Interviewer: The target is an ArnR1-like winged helix-turn-helix domain-containing protein from Halobacteria: MDTAENAETMGKEERKQQVLQILNESGLALTPYVLFRNAKMRGSTFERRTLSNYLAELVDEGRVEKIEQEEETNLYRITEKGRESLSTS

The starting design is a 91-residue minibinder: SESELEELERIIRKLLKHKPYQGFFTAAINYFLKKNGGGDPDDPDDPDDDPDELVPIDIDSLSPGQKKNLLKFFKQIIMPDTFEEFLKAVE

The two are predicted to dock like this:
């Protein structure tokens, strides 16, 4: 019997994987807005606040690096650990 | 500096023709326009009132001053220490 814990974890991790995939494909450091728009282009339905929360979690996990530039623009880029955590074939 | 911005423009125009970069830089142009309009596109509390699919913006439709500021913005988004690695990745 699948538990709600497993389904909830897979759903959140799956959406975090989408964020990581966008960052990895870009090869750039991106703003939350740019990430959000590209996630929507790929069929994502999560909201801007949800993305912001995922970025904070990914940074906390060491999978994304937050780069603070001039205090007005925060850029996010995938780390080596983040690339290792991707489910790719 | 002016020749650096001209080279960056040429590169960006090239990247806008390739699907993954087209999405990234189209969104970056929209970010720039929203921020110049006095908004904060990165504010997670702002409602998202953009259309589901962003319309590509023709760089030639911008005034010379807007284009210059856009290119300066692109340079800031592509941090100096990541700019060279970015160029390697697209070659």
């Amino acid at each position: 019997m699948d538990t709600a814990e497993n389904a909830e974890t897979m759903g959140k991790e799956e959406r975090k994987q989408q964020v990581l995939q966008i960052l990895n494909e870009s090869g750039l450091a991106l703003t939350p807005y740019v990430l959000f728009r590209n996630a929507k282009m790929r069929g994502s339905t999560f909201e801007r606040r949800t993305l912001s929360n995922y970025l904070a979690e990914l940074v906390d996990e060491g999978r994304v690096e937050k780069i603070e530039q001039e205090e007005e623009t925060n850029l996010y880029r995938i780390t080596e650990k983040g690339r290792e955590s991707l489910s790719t074939s | 500096s002016e020749s650096e911005l001209e080279e960056l423009e040429r590169i960006i125009r090239k990247l806008l023709k390739h699907k993954p970069y087209q999405g990234f830089f189209t969104a970056a142009i929209n970010y720039f326009l929203k921020k110049n309009g006095g908004g904060d596109p990165d504010d997670p509390d702002d409602p998202d009132d953009d259309p589901d699919e962003l319309v590509p913006i023709d760089i030639d439709s911008l005034s010379p001053g807007q284009k210059k500021n856009l290119l300066k913005f692109f340079k800031q988004i592509i941090m100096p220490d990541t700019f060279e690695e970015f160029l390697k990745a697209v070659e």

Where do they meet?

Designer: The binder's second helix lies against target Leu28, Tyr33, Val34 and Asn38, while an acidic binder loop faces target Arg37, Lys40, Arg48 and Arg49. All structures and binding effects here are computed from modelled interfaces, not measured.

Interviewer: With that design as the baseline, what do A27K and E53D do?

Designer: Binder Ala27 sits against target Val34 and Arg37, and Glu53 grazes that arginine. The variant is a large predicted loss, with no reliable placement. Lysine may crowd the site and repel the arginine.

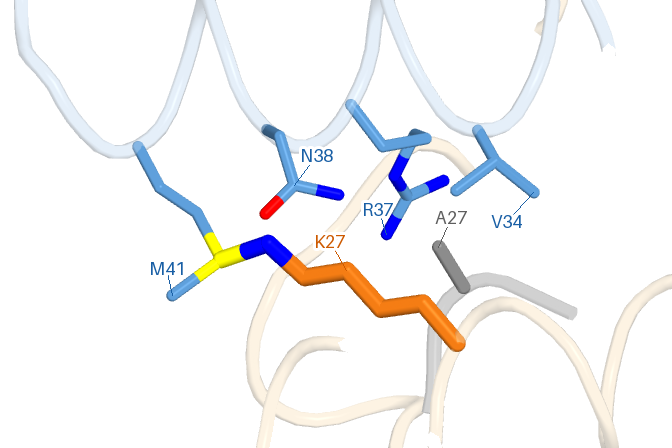
A27K near target Val34 and Arg37, with the old side chain gray, the new orange and target residues blue. In every panel, a dashed line is a polar contact in that particular model; only those that persist from model to model count as bonds in the text.

Interviewer: And D50V with T82I?

Designer: Binder Asp50 hydrogen-bonds to target Tyr33; Thr82 brushes target Arg77. A large loss is predicted, and the arrangement becomes uncertain. Valine cannot make that side-chain bond, which may contribute.

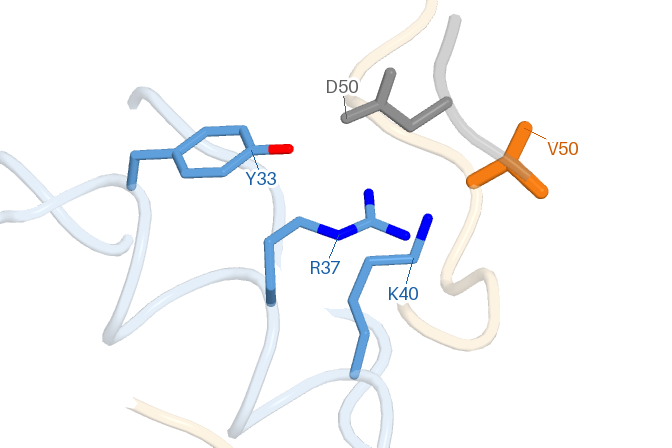
D50V overlaid on the baseline pose, near target Tyr33, Arg37 and Lys40.

Interviewer: What about Y21L, F25L and E53Q?

Designer: Binder Tyr21 skims target Glu25 and Ser26, Phe25 rests on target Leu28, and Glu53 grazes target Arg37. Together they give a large predicted loss. Leu21 meets target Ser26 and Gln53 makes a backbone hydrogen bond with Arg37, but Leu25 hardly reaches Leu28. Thinner hydrophobic packing may matter, as may binder Asp48 losing its salt bridge to Arg37.

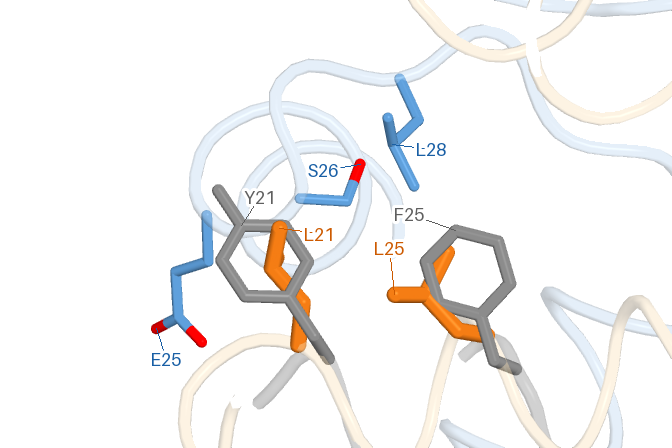
Y21L and F25L beside target Glu25, Ser26 and Leu28.

Interviewer: How do P41K and D45N fare?

Designer: Binder Pro41 touches target Tyr33 and bonds through its backbone to target Arg48; Asp45 pairs with target Arg49. The predicted loss is large, leaving no dependable pose. Both substitutions make the loop less negative, probably a poor match for these arginines.

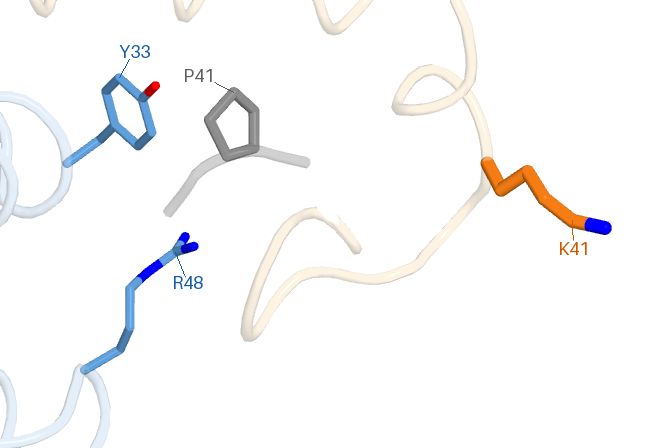
P41K overlaid on the baseline pose, near target Tyr33 and Arg48.

Interviewer: And L54G with M79I?

Designer: Binder Leu54 leans on target Arg37, and Met79 on target Ile67. This brings a large predicted loss and no settled complex. Glycine removes a packing side chain and isoleucine shortens methionine's reach; either could be responsible.

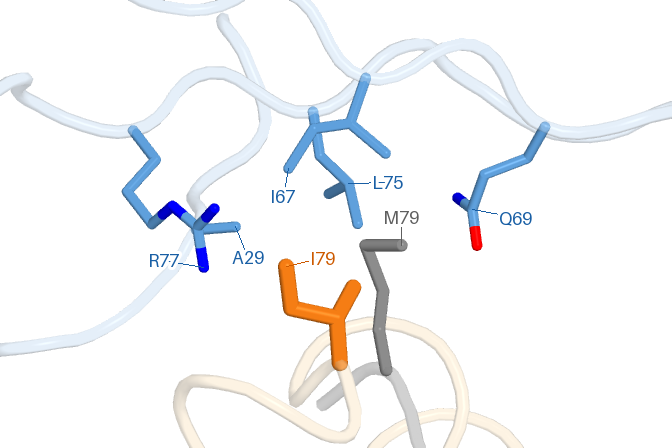
M79I near target Ile67, Leu75 and Arg77.

Interviewer: What happens with F25H, D50A and M79Q?

Designer: The original binder residues contact target Leu28, Tyr33 and Ile67, respectively. The result is a large predicted loss, with the binder's position unresolved. Two hydrophobic contacts turn polar and a hydrogen-bonding group disappears, so several causes are plausible.

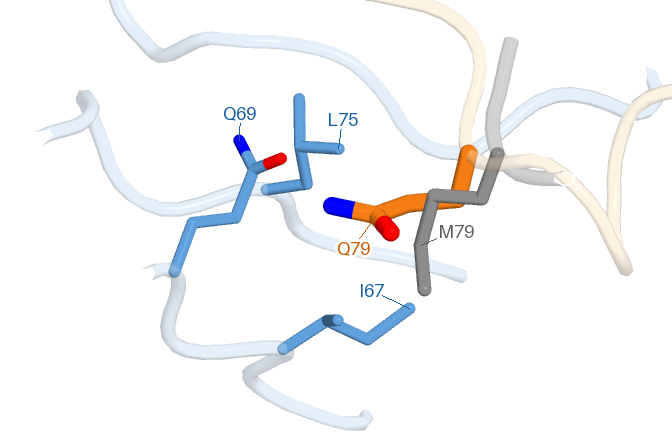
M79Q near target Ile67, Gln69 and Leu75.

Interviewer: And D45E with M79K?

Designer: Binder Asp45 forms a salt bridge with target Arg49, and Met79 touches target Ile67. The pair gives a predicted loss. Glu45 preserves the bridge, but Lys79 lands against target Arg77, where like charges probably repel. Binder Asp48 also loses its bridge to target Arg37.

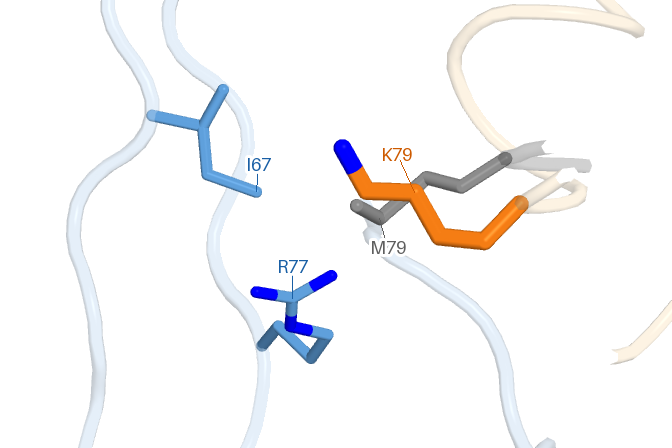
M79K near target Ile67 and Arg77, with the old binder overlaid on the new pose.

Interviewer: What about F25Y, A27L and L54F?

Designer: Binder Phe25 covers target Leu28, while Ala27 and Leu54 both adjoin target Arg37. The prediction is a large loss, without a credible docking arrangement. All three side chains grow, so crowding is possible.

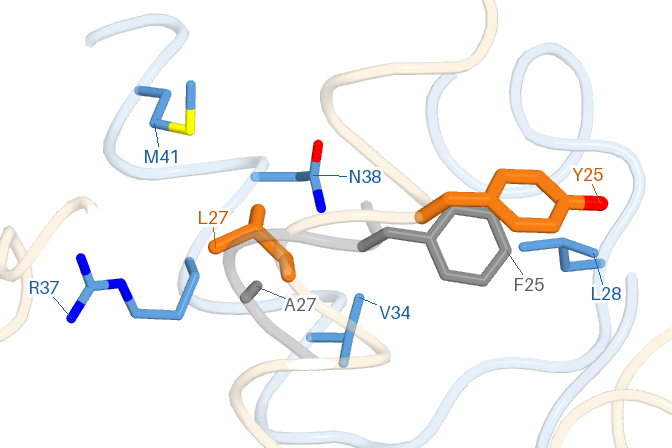
A27L and F25Y near target Leu28, Val34 and Arg37.

Interviewer: And K34Y with K35L?

Designer: Binder Lys34 lies on target Tyr33, and Lys35 just reaches target Glu72 and Thr73. A large predicted loss follows, and no pose is trustworthy. Losing positive charge near that glutamate might matter, but the contacts explain little.

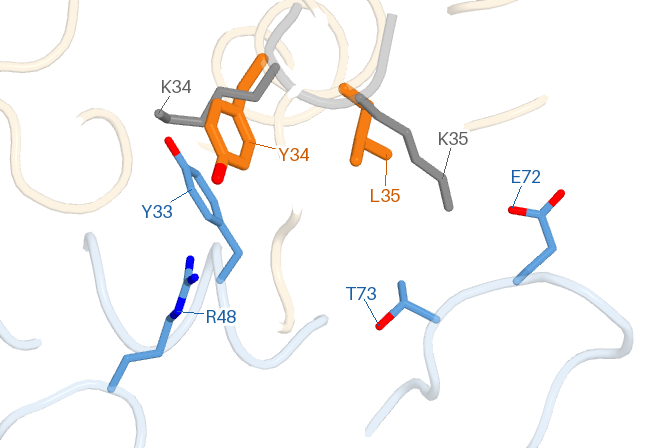
K35L and K34Y near target Tyr33, Glu72 and Thr73.

Interviewer: How do Y31Q and F86V compare?

Designer: Binder Tyr31 spans target Thr31 and Tyr33; Phe86 meets target Leu28. They produce a predicted loss. Val86 still reaches Leu28, but Gln31 keeps only Tyr33, which binder Lys34 and Pro41 no longer touch. Removing the rings may leave too little packing surface.

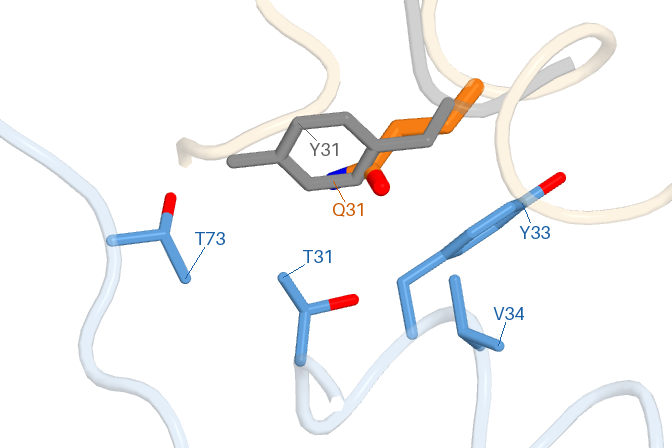
Y31Q beside target Thr31, Tyr33 and Val34.

Interviewer: What of Y31F, D42Y and P51N?

Designer: Besides binder Tyr31's contacts, Asp42 touches target Pro32 and bonds to the target Tyr33 backbone, while Pro51's backbone bonds to target Arg37. A loss is predicted. Phe31 retains its packing and Tyr42 meets target Tyr33 and Arg48, but Asn51 has no lasting partner. Binder Pro41 and Asp50 lose hydrogen bonds too, suggesting a disturbed loop.

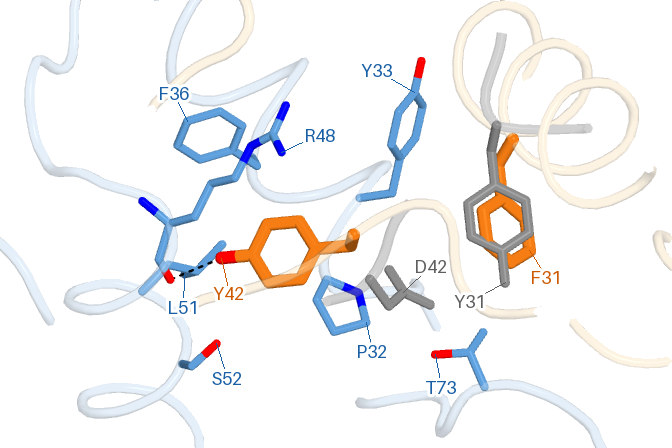
D42Y and Y31F near target Pro32, Tyr33 and Arg48.

Interviewer: And D42V with I77M?

Designer: Binder Asp42 contacts target Pro32 and Tyr33, while Ile77 only skims target Ala29 and Leu75. This is a predicted gain and becomes the baseline. Val42 makes no regular contact, but Met77 nestles against Ala29 with a backbone-to-backbone hydrogen bond, perhaps because an unbranched side chain allows a closer approach. The loop also shifts, with binder Asp48 replacing Asp45 as target Arg49's partner, so the credit is uncertain.

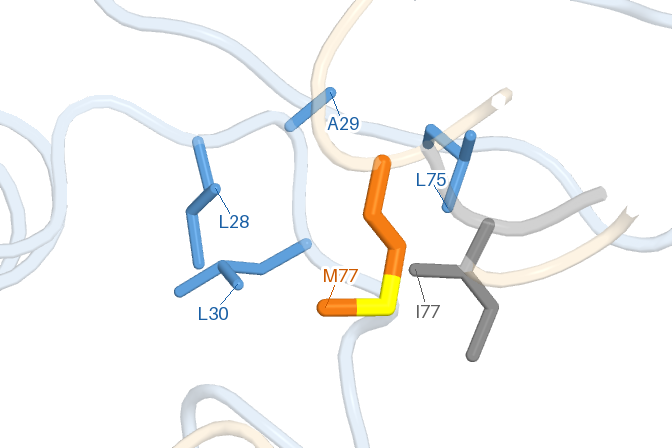
I77M beside target Leu28, Ala29 and Leu30.

Interviewer: What do G23P and Y31W do?

Designer: Binder Gly23's backbone bonds to target Asn38, and Tyr31 now touches target Thr31, Tyr33 and Thr73. Predicted binding is essentially unchanged, so the baseline stays. Pro23 keeps the bond and adds target Met41, while Trp31 retains the same partners. Contacts gained and lost elsewhere may cancel.

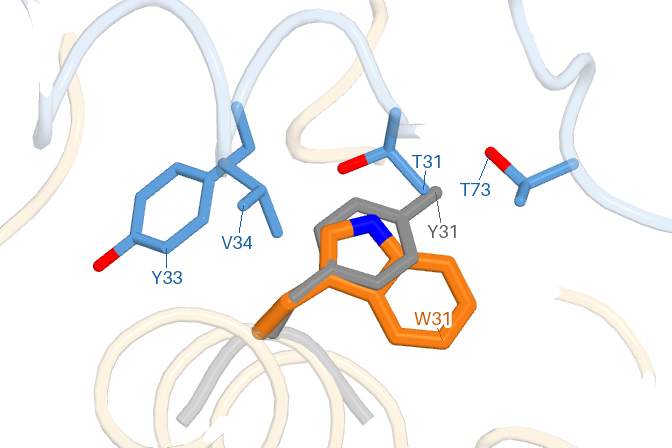
Y31W beside target Thr31, Tyr33 and Thr73.

Interviewer: And D50P, E53L and L54I?

Designer: Binder Asp50 now rests on target Phe36, Glu53 grazes target Arg37, and Leu54 contacts target Tyr33, Arg37 and Met41. The variant shows a large predicted loss and no clear binding position. Removing two acids and restricting the backbone may ill suit this basic surface.

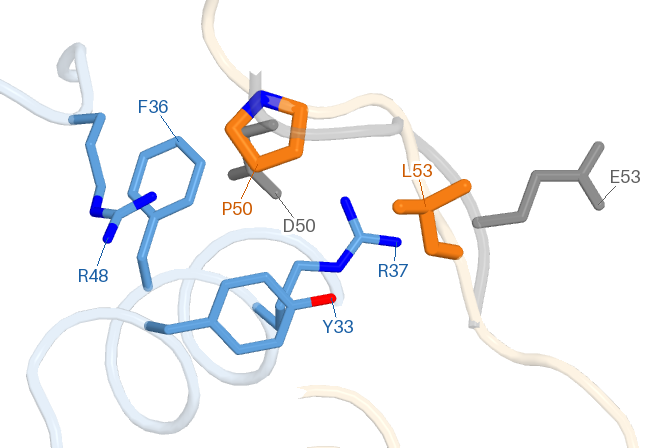
D50P and E53L overlaid on the baseline pose, near target Phe36 and Arg37.

Interviewer: What about E53N with L54T?

Designer: Binder Glu53 and Leu54 start from those same contacts. The predicted loss is large. Asn53 finds no stable partner, Thr54 scarcely reaches target Arg37, and binder Gly23 loses its bond to target Asn38. Threonine is probably too short and polar to replace leucine's packing.

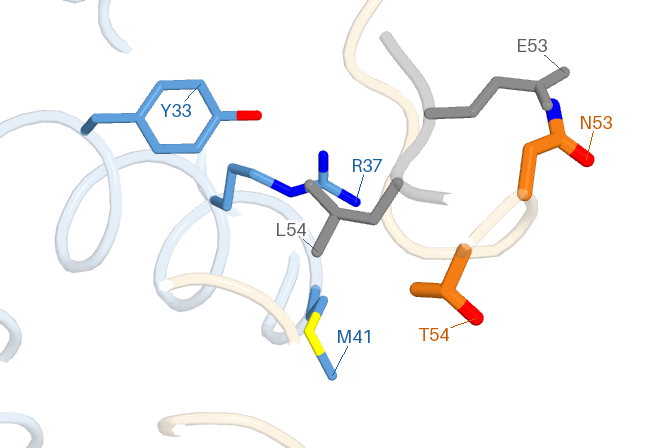
L54T and E53N near target Tyr33, Arg37 and Met41.

Interviewer: And F24R with Y31S?

Designer: Binder Phe24 sits among target Ile22, Ser26, Leu28, Leu30 and Asn38; Tyr31 covers target Thr31, Tyr33 and Thr73. Replacing them gives a large predicted loss, with no convincing complex. Arginine likely suits the largely hydrophobic pocket poorly, and serine cannot cover a ring's area.

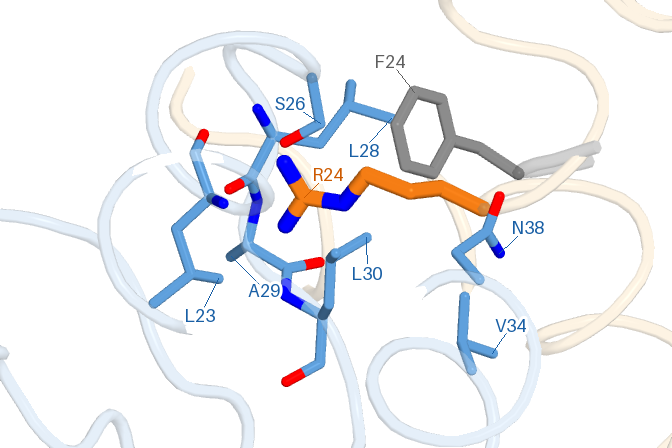
F24R overlaid on the baseline pose, near target Leu28, Leu30 and Asn38.

Interviewer: How does P20K with K34Y fare?

Designer: Binder Pro20 now has no consistent contact, and Lys34 lies on target Tyr33. A gain is predicted, and both substitutions join the baseline. Lys20 only brushes target Glu25, and Tyr34 only brushes Tyr33. Charge attraction might help, but these contacts hardly explain the result. K34Y also appears in the earlier loss with K35L, so its context seems important.

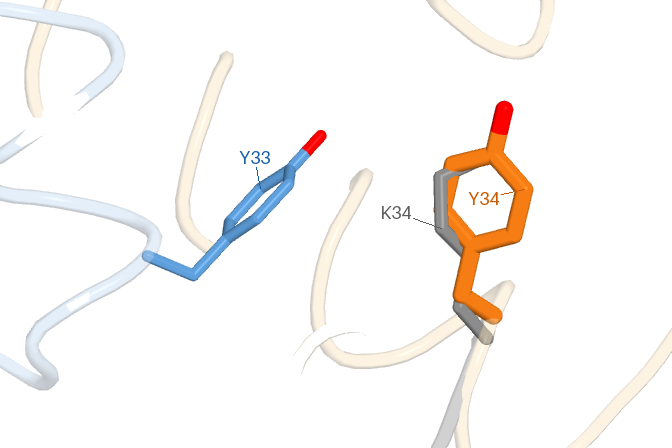
K34Y beside target Tyr33.

Interviewer: And D50E, P51L and E85R?

Designer: Binder Asp50 touches target Phe36, Pro51 touches target Tyr33 and bonds to target Arg37, and Glu85 has no steady partner. The outcome is a predicted gain, and all three carry forward. Leu51 fits against target Tyr33, Phe36, Arg37 and Arg48, while the backbones of binder Asp46 and Asp49 bond to Arg48. Neither Glu50 nor Arg85 holds a contact, making leucine's packing the likeliest explanation, though it is not isolated.

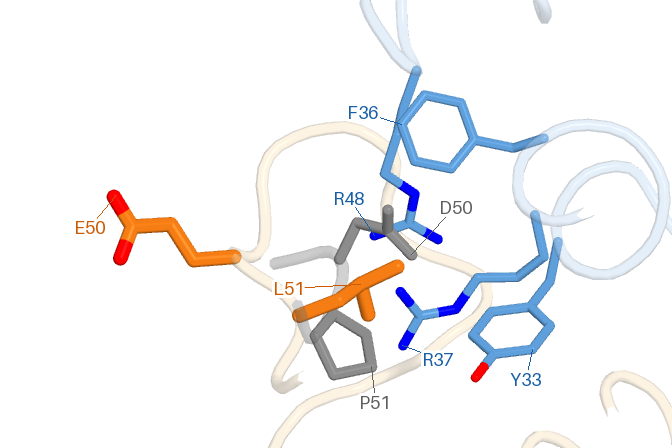
P51L and D50E near target Tyr33, Phe36, Arg37 and Arg48.

Interviewer: What about P80L with D81G?

Designer: Binder Pro80 lacks a regular contact, and Asp81 forms a salt bridge with target Arg77. The variant is a predicted loss. Leu80 reaches target Ile67 and bonds through its backbone to Arg77, but the bridge disappears and binder Met79 leaves target Ala29, Ile67 and Arg77. The new contacts apparently fail to compensate.

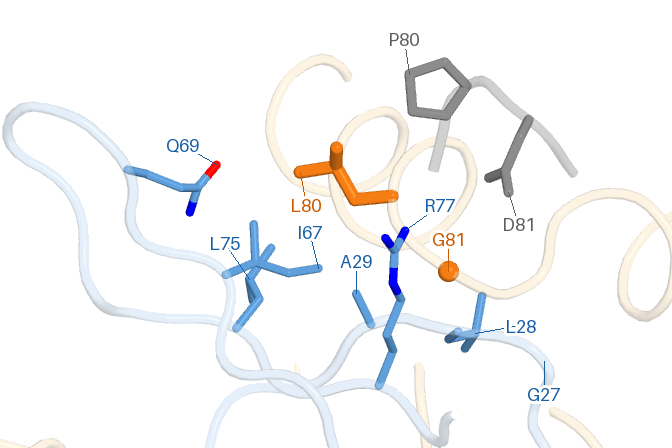
P80L and D81G near target Ile67 and Arg77, with the old binder overlaid on the new pose.

Interviewer: Which design is best overall?

Designer: The one carrying P20K, K34Y, D42V, D50E, P51L, I77M and E85R, a large predicted gain over the start with a confidently modelled interface: SESELEELERIIRKLLKHKKYQGFFTAAINYFLYKNGGGDPVDPDDPDDELDELVPIDIDSLSPGQKKNLLKFFKQMIMPDTFERFLKAVE

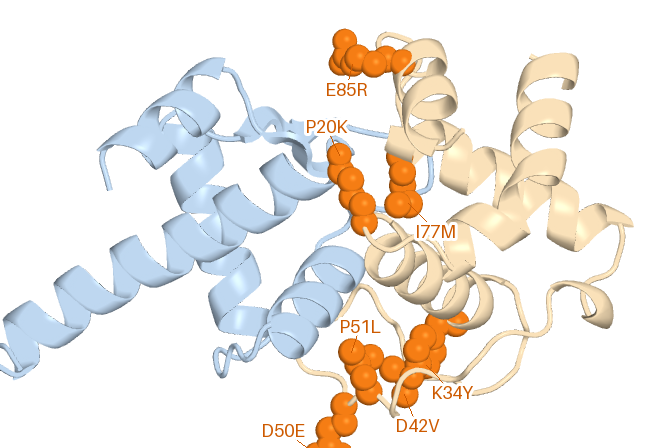
The final complex, with the target pale blue, the binder pale orange and substituted side chains as orange spheres.

Interviewer: What does this target want from a binder?

Designer: The predictions favor hydrophobic packing beside an acidic loop, though substitutions always come in groups, so individual preferences are inferred. On the binder, that means phenylalanines at 24, 25 and 86 around target Leu28, a small residue at 27, and an aromatic ring at 31 over target Thr31 and Tyr33. Leucines at 51 and 54 pack against target Arg37, and methionines at 77 and 79 engage target Ala29. Binder Asp48 and Asp81 pair with target Arg49 and Arg77, while backbone bonds hold target Asn38 and Arg48.

The predictions discourage positive charge beside the target's arginines, bulk at binder position 27, and smaller or more polar replacements for the main packing residues.